Designing a minibinder against an HTH marR-type domain-containing protein

The target was an HTH marR-type domain-containing protein from Actinomycetota.

Target sequence: MKPSAEQSRYIETVGRFWESVSGSRTAGRLLGWLMICEPVHQSAADLISTLDVSAGSVSTQMRVLERLDLVERVTFPGDRARYYQLQPDAWMRAMHNEQERLIAMRKVAEAGQAVLPNSRPERVLGLAETTSLLIDEWPALMERIAERAKQGRQ

Starting binder sequence: SYVRIVKLKIVDEEVDREAGLTFITATLELTREDGSKTYIDMKSMFDADANLLFVHVNLNMYERKN

Modelled complex:
Amino acid sequence: MKPSAEQSRYIETVGRFWESVSGSRTAGRLLGWLMICEPVHQSAADLISTLDVSAGSVSTQMRVLERLDLVERVTFPGDRARYYQLQPDAWMRAMHNEQERLIAMRKVAEAGQAVLPNSRPERVLGLAETTSLLIDEWPALMERIAERAKQGRQ
Amino acid sequence: SYVRIVKLKIVDEEVDREAGLTFITATLELTREDGSKTYIDMKSMFDADANLLFVHVNLNMYERKN
Repeated sequence: MKPSAEQSRYIETVGRFWESVSGSRTAGRLLGWLMICEPVHQSAADLISTLDVSAGSVSTQMRVLERLDLVERVTFPGDRARYYQLQPDAWMRAMHNEQERLIAMRKVAEAGQAVLPNSRPERVLGLAETTSLLIDEWPALMERIAERAKQGRQ
Repeated sequence: SYVRIVKLKIVDEEVDREAGLTFITATLELTREDGSKTYIDMKSMFDADANLLFVHVNLNMYERKN
């Protein structure tokens, strides 16, 4: 099925955003289509045809999106095709996942502190301090950007 | 140096009304006890109802704003 002009614009908009945060426009285009597609489950063949992307790109980028808990793989009895769909509650999970990423990075920084050379590179100390503050301030930071988003829509 | 203060500054806002999406880029300025500063960028995407769809903090810290 071919996306409408409005759907294509949406897909490219999500693609550009995802490229800016991840480096992959194709992953963003896949994610954008999965946000609006009908049916909600799409085969690899559907994605290739709809978005004009290679089978290799679908395979590679869907693995990334699955690792980020944004997409899930679905199978149906008697059908060997691989299907993908947006993870239920994907956006609430994405917010939680970014917080978990910060906690994981704090652990990396703490491990780095344990092995610092005599020079004590600022990079490791700065990471530990920064991740700790972001974890502590996370709810307030999210509230501030959400408030700005509400104002910008008006 | 213990980081004590975070200041959020909105650097860019893009509202795509046809797509129903809003994009916000912010810089987080972090001030340590000794007064030195470090910076990180944060990008977010919201839907038409201002629900947060995605947020990413770029942990590539820098000492001066881009």

All structures and changes in binding described here were predicted by computation, not measured.

Trial 1. The binder substitution Glu13→Ile, in the first strand, made computed binding go up relative to the starting design. Glutamate had formed a salt bridge with target Arg148, whereas isoleucine only grazed that arginine and Gly152. Elsewhere, binder Val6 gained packing against target Leu141, and binder Leu59 against target Leu127. The local contacts did not explain why giving up a salt bridge helped. This design became the current lead.

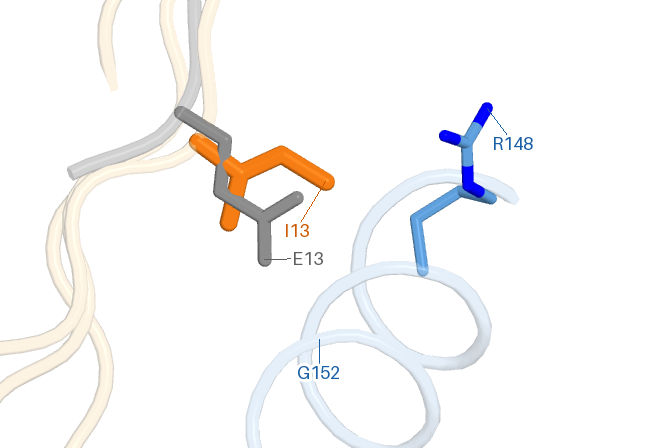
Glu13→Ile near target Arg148 and Gly152, with the old side chain gray, the new one orange and target residues blue. Only one of the repeated predictions is pictured each time, with dashes for its possible hydrogen bonds; a bond that most other predictions lack is treated as absent in the text.

Trial 2. Ala50→Gly, in a binder loop, left computed binding about level with the current lead and was not kept. Removing the methyl group ended packing against target Ala149 and Lys150, leaving a faint contact with Arg153. That small patch of packing apparently contributed little.

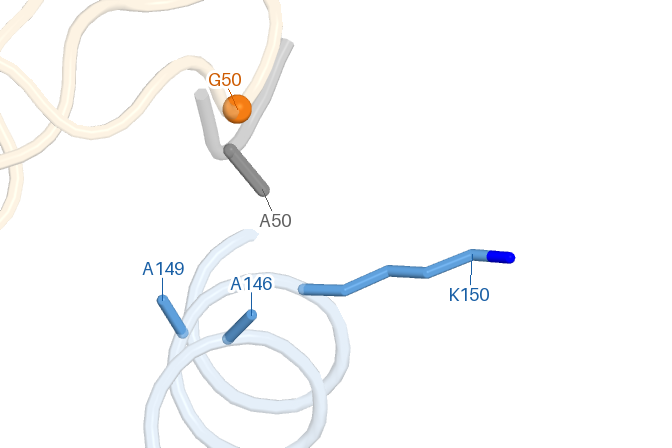
Ala50→Gly with target Ala146, Ala149 and Lys150.

Trial 3. With Thr38→Ala in the third strand and Met61→Phe in a loop, the modelled interaction got weaker, and the pair was dropped. Neither residue at binder position 38 touched the target consistently. Methionine had rested against target Gly126 and Thr130, while phenylalanine retained only Gly126. The cost could have come from that lost contact or from replacing a strand-favoring threonine.

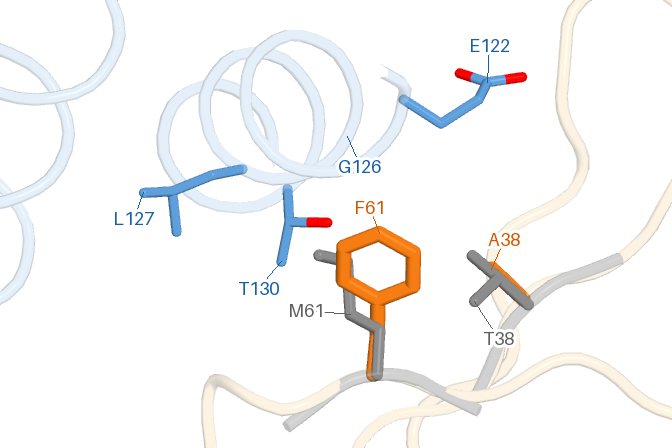
Thr38→Ala and Met61→Phe with target Glu122, Gly126, Leu127 and Thr130.

Trial 4. The loop substitutions Tyr2→Lys and Ala50→Tyr sent computed binding sharply down and were discarded. Binder position 2 only brushed target Glu129, before and after. The new Tyr50 kept alanine's contacts and added packing and a hydrogen bond with target Arg153, but binder Val6 lost target Glu137 and Leu141, and binder Val55 lost target Glu98. The bulky ring may have shifted the binder, although the lysine could equally have been responsible.

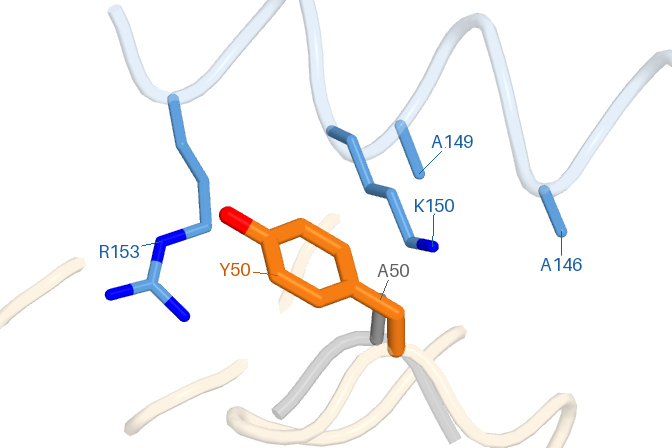
Ala50→Tyr with target Ala146, Ala149, Lys150 and Arg153.

Trial 5. Phe46→Met in the third strand, together with Leu53→Ile in the fourth, made the modelled interaction much weaker, so the current lead stood. Both positions kept their target partners: Ile145, Ala146 and Ala149 for position 46, and Trp91 for position 53. A flexible chain in place of a flat ring, or a differently branched side chain, may have fitted the same surface less closely, but the two effects were not separated.

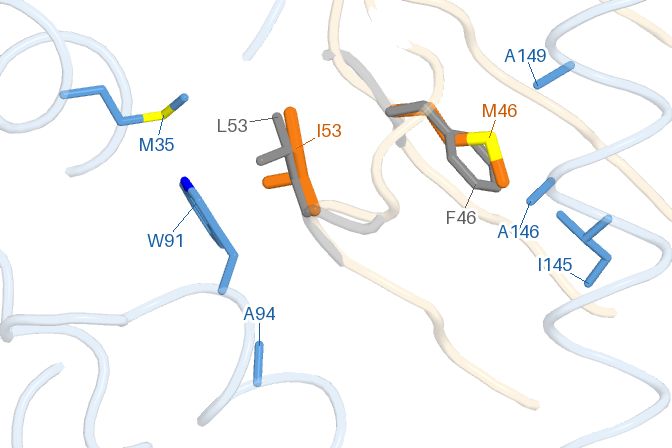
Phe46→Met and Leu53→Ile with target Trp91, Ile145, Ala146 and Ala149.

Trial 6. After Ala48→Lys, computed binding was essentially unchanged, and alanine stayed. This binder loop residue hydrogen-bonded to target Arg153 through its backbone in both designs, which probably explained why the side chain mattered so little.

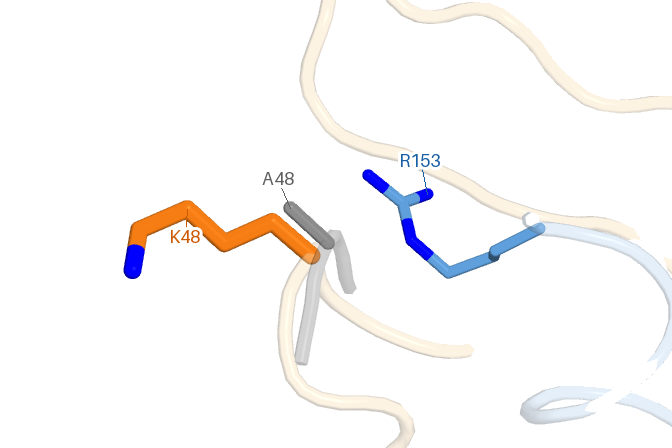
Ala48→Lys beside target Arg153.

Trial 7. Asp47→His, in the same loop, brought computed binding down and was rejected. Aspartate had lightly touched target Arg153, while histidine found no stable partner, and binder Ala50 lost its packing against target Ala149. A negative charge near the arginine may have been useful, or aspartate may have helped hold the loop in shape.

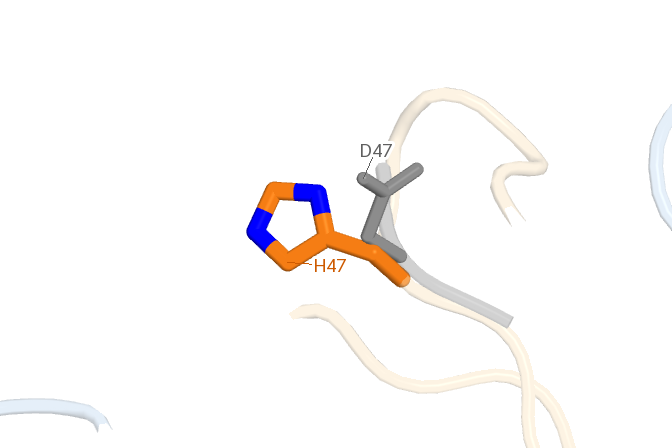
Asp47→His, with no target residue near enough to be drawn.

Trial 8. Ala19→Asp and Met61→Phe, both in loops, made the modelled interaction stronger. Alanine had packed against target Tyr10; aspartate instead lay against target Arg9, formed a salt bridge with it and hydrogen-bonded to Thr13. Binder Phe61 touched target Thr130 but not Gly126. Binder Tyr2 also gained contacts with target Glu122, Leu125 and Gly126, while binder Val6 lost packing. The new polar contacts offered a plausible reason for the gain, though neither substitution was tested alone. Both were carried into the current lead.

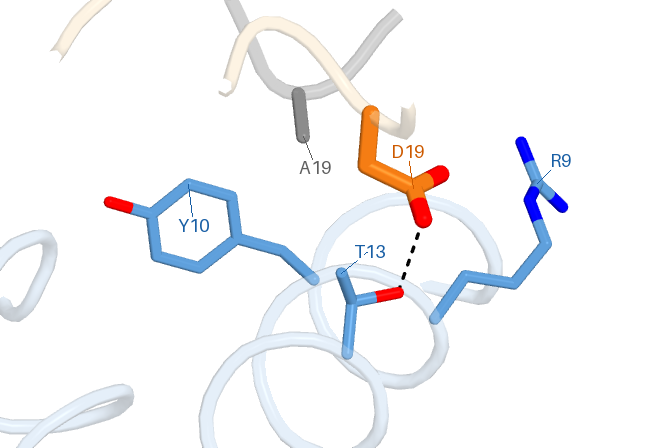
Ala19→Asp with target Arg9, Tyr10 and Thr13.

Trial 9. With Asp19→Glu, computed binding went down steeply, and aspartate was retained. Glutamate preserved the salt bridge to target Arg9 and packed against Tyr10, but lost the hydrogen bond to Thr13. Binder Tyr2 also lost its recently gained contacts. Negative charge alone was evidently insufficient here, and the shorter aspartate probably placed its carboxylate where it could reach both target Arg9 and Thr13.

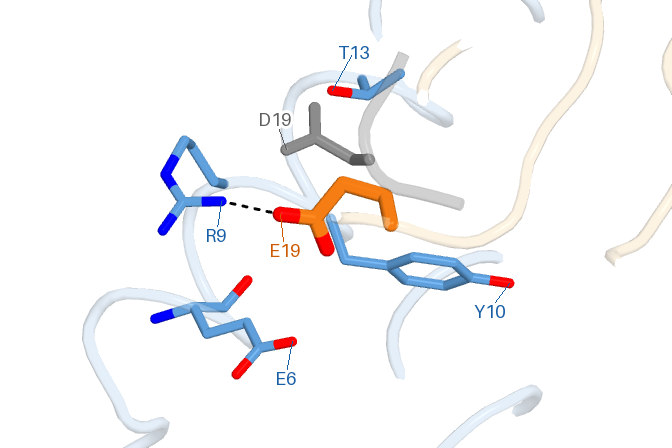
Asp19→Glu with target Glu6, Arg9, Tyr10 and Thr13.

Trial 10. Ile24→Leu, in the second strand, made no appreciable difference to the modelled interaction and was not adopted. Either isomer packed against target Ile145, Arg148 and Ala149, suggesting that this stretch of helix accepted a nonpolar side chain of this size with either branching pattern.

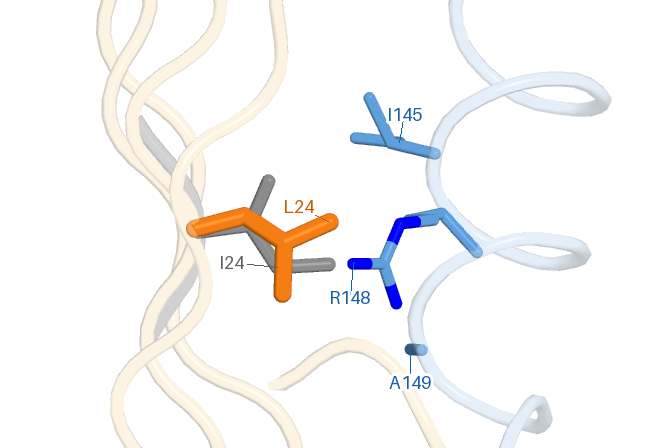
Ile24→Leu against target Ile145, Arg148 and Ala149.

Trial 11. Following Ile5→Ala, computed binding held steady, and the current lead was kept. This binder loop residue used its backbone to hydrogen-bond with target Glu129. The bond survived the shortening of the side chain, so isoleucine's bulk seemed dispensable.

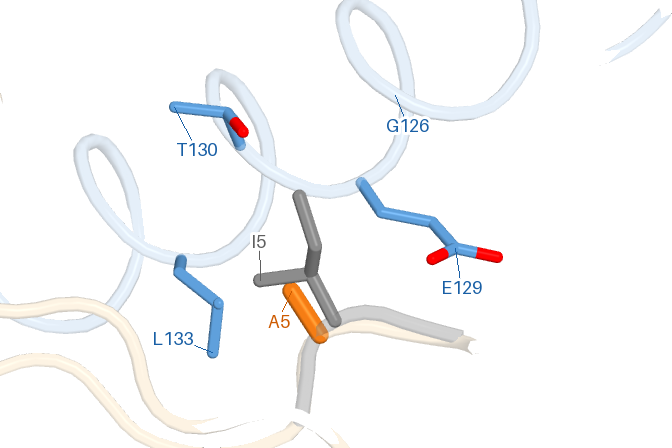
Ile5→Ala with target Gly126, Glu129, Thr130 and Leu133.

Trial 12. Phe61→Tyr left the modelled interaction about as strong as before, and phenylalanine remained. Tyrosine still packed against target Thr130 and added hydrogen bonds to it and to the backbone of Gly126. These bonds may only have repaid the cost of taking the hydroxyl group out of water.

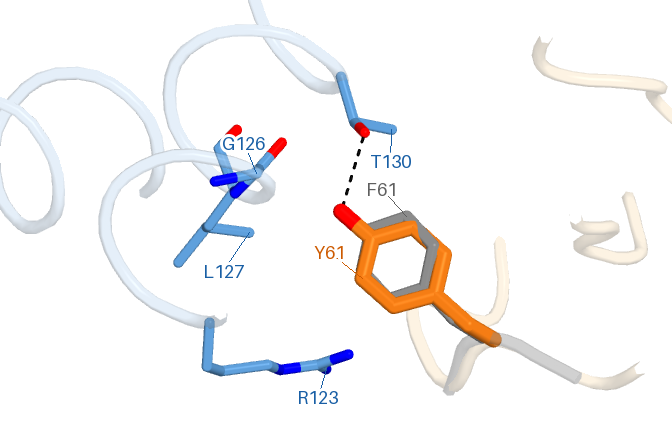
Phe61→Tyr with target Arg123, Gly126, Leu127 and Thr130.

Trial 13. The first-strand substitution Ile10→Leu scarcely moved computed binding and was set aside. Both side chains lay against target Leu141 and Arg144, and presumably offered them a similar hydrophobic surface.

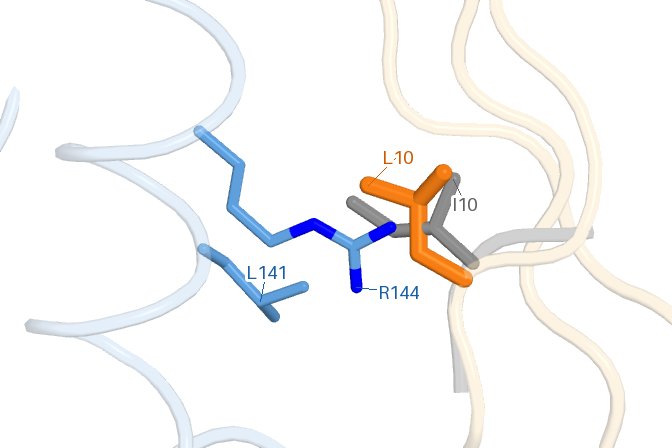
Ile10→Leu against target Leu141 and Arg144.

Trial 14. When Leu52→Val in a loop was combined with Val57→Asp in the fourth strand, the modelled interaction got weaker, and neither was kept. Binder position 52 still touched target Met95. Binder Asp57 preserved the backbone hydrogen bonds to target Glu98 and Arg101, but lost valine's packing against Leu102 and Trp138 and put a negative charge near Glu98. Repulsion and a carboxylate in nonpolar surroundings were the likely costs, although a share from position 52 could not be excluded.

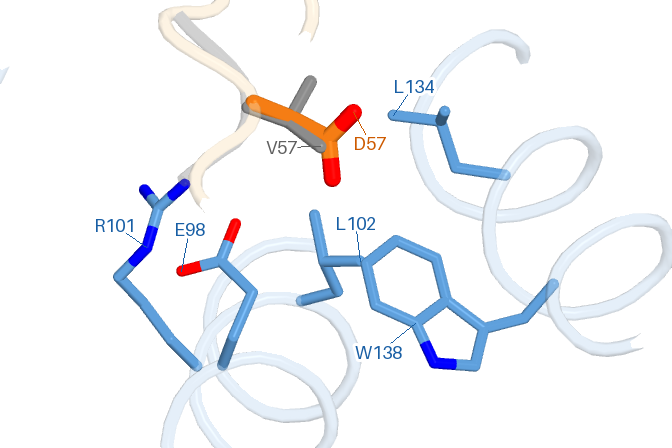
Val57→Asp among target Glu98, Arg101, Leu102, Leu134 and Trp138.

Trial 15. Leu28→Glu in the second strand and Phe54→Asn in the fourth took computed binding down, leaving the current lead in place. Binder Leu28 had only skimmed target Leu134 and Leu141, and glutamate skimmed just the latter. Binder Phe54 had packed against target Phe17, Trp18 and Val21, while asparagine no longer reached Val21. Each substitution put a polar group by a hydrophobic surface, so either could have contributed.

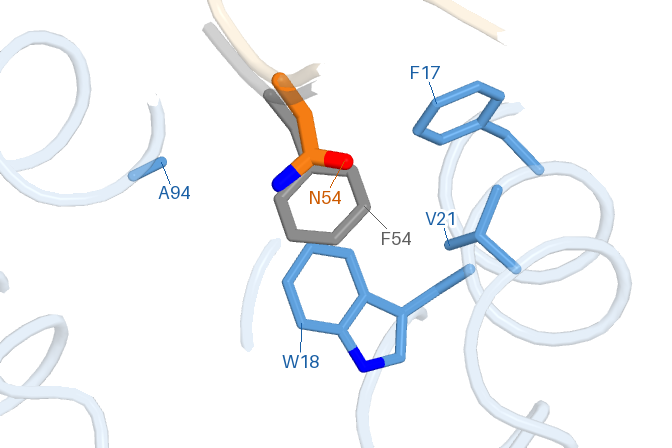
Phe54→Asn with target Phe17, Trp18, Val21 and Ala94.

Trial 16. Arg17→Tyr, in the first strand, produced no clear change in the modelled interaction and was not carried forward. Arginine had hydrogen-bonded to the backbone of target Arg148, Ala149 and Gln151, whereas tyrosine made only glancing contact with Gly152 and Arg153. Those bonds at the end of the target helix were apparently worth little, perhaps because water could replace them.

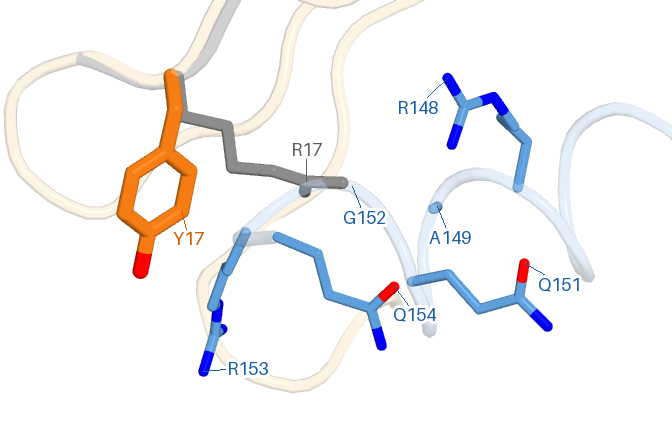
Arg17→Tyr near target Arg148, Ala149, Gln151, Gly152 and Arg153.

Trial 17. With Ile5→Phe, computed binding stayed about the same, and isoleucine was retained. The ring added packing against target Gly126 and Glu129 while the backbone hydrogen bond to Glu129 persisted. As with alanine, side-chain size seemed unimportant here.

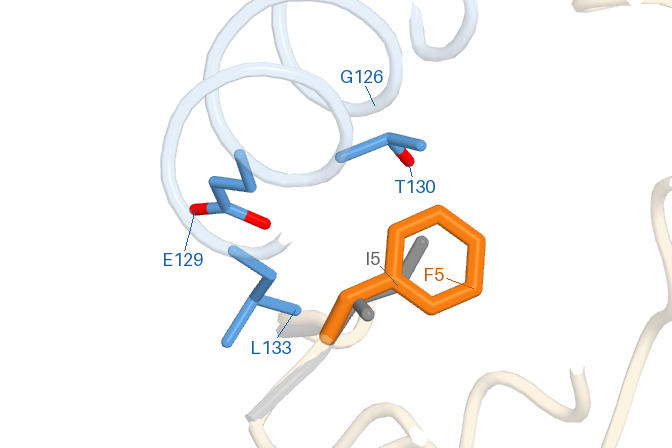
Ile5→Phe with target Gly126, Glu129, Thr130 and Leu133.

Trial 18. Ala48→Glu left the modelled interaction much as it was and was not adopted. The backbone hydrogen bond to target Arg153 remained, and glutamate formed no salt bridge with it. Binder Asp19 lost its salt bridge to target Arg9 without evident cost, another hint that this charge pair was not decisive alone.

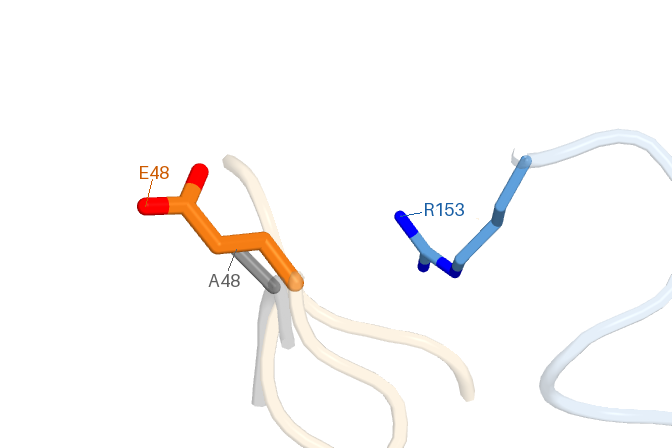
Ala48→Glu beside target Arg153.

Trial 19. Ala50→Leu had no real effect on computed binding, and the current lead stood. Leucine packed against target Ala149 and Lys150 just as alanine had, so its extra bulk found no new partner.

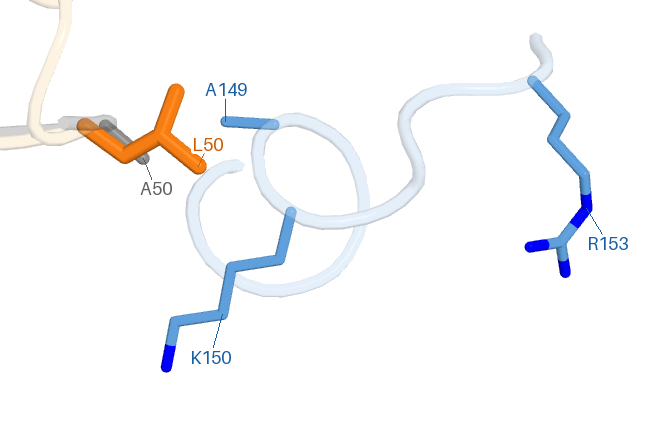
Ala50→Leu with target Ala149, Lys150 and Arg153.

The best design overall came from trial 8 and carried Glu13→Ile, Ala19→Asp and Met61→Phe. Its modelled interaction was far stronger than that of the starting design, and its interface was predicted with confidence.

Final binder sequence: SYVRIVKLKIVDIEVDREDGLTFITATLELTREDGSKTYIDMKSMFDADANLLFVHVNLNFYERKN

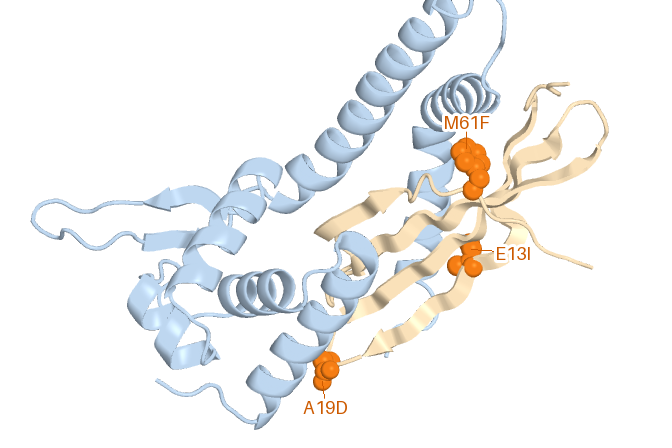
The final complex, with the target pale blue, the binder pale orange and the side chains that differ from the start as orange spheres.

The predictions favored a binder that laid nonpolar strand residues against the target's helices. Binder Phe54 met target Phe17, Trp18 and Val21; binder Val57 met target Leu102, Leu134 and Trp138; and binder Ile24 and Phe46 covered target Ile145 and Ala149. Leucine served as well as isoleucine at binder positions 10 and 24, and isoleucine was preferred to glutamate at 13. In the binder's loops, the predictions favored aspartate at 19, reaching target Arg9 and Thr13, and at 47, near target Arg153. Binder position 61 accepted phenylalanine or tyrosine, while 5, 17, 48 and 50 tolerated each single substitution tried.

The predictions argued against glutamate at binder position 19 and histidine at 47. Less certainly, because the evidence came from paired substitutions, they disfavored polar side chains at 28, 54 and 57, as well as Phe46→Met with Leu53→Ile, Tyr2→Lys with Ala50→Tyr, and Thr38→Ala with Met61→Phe.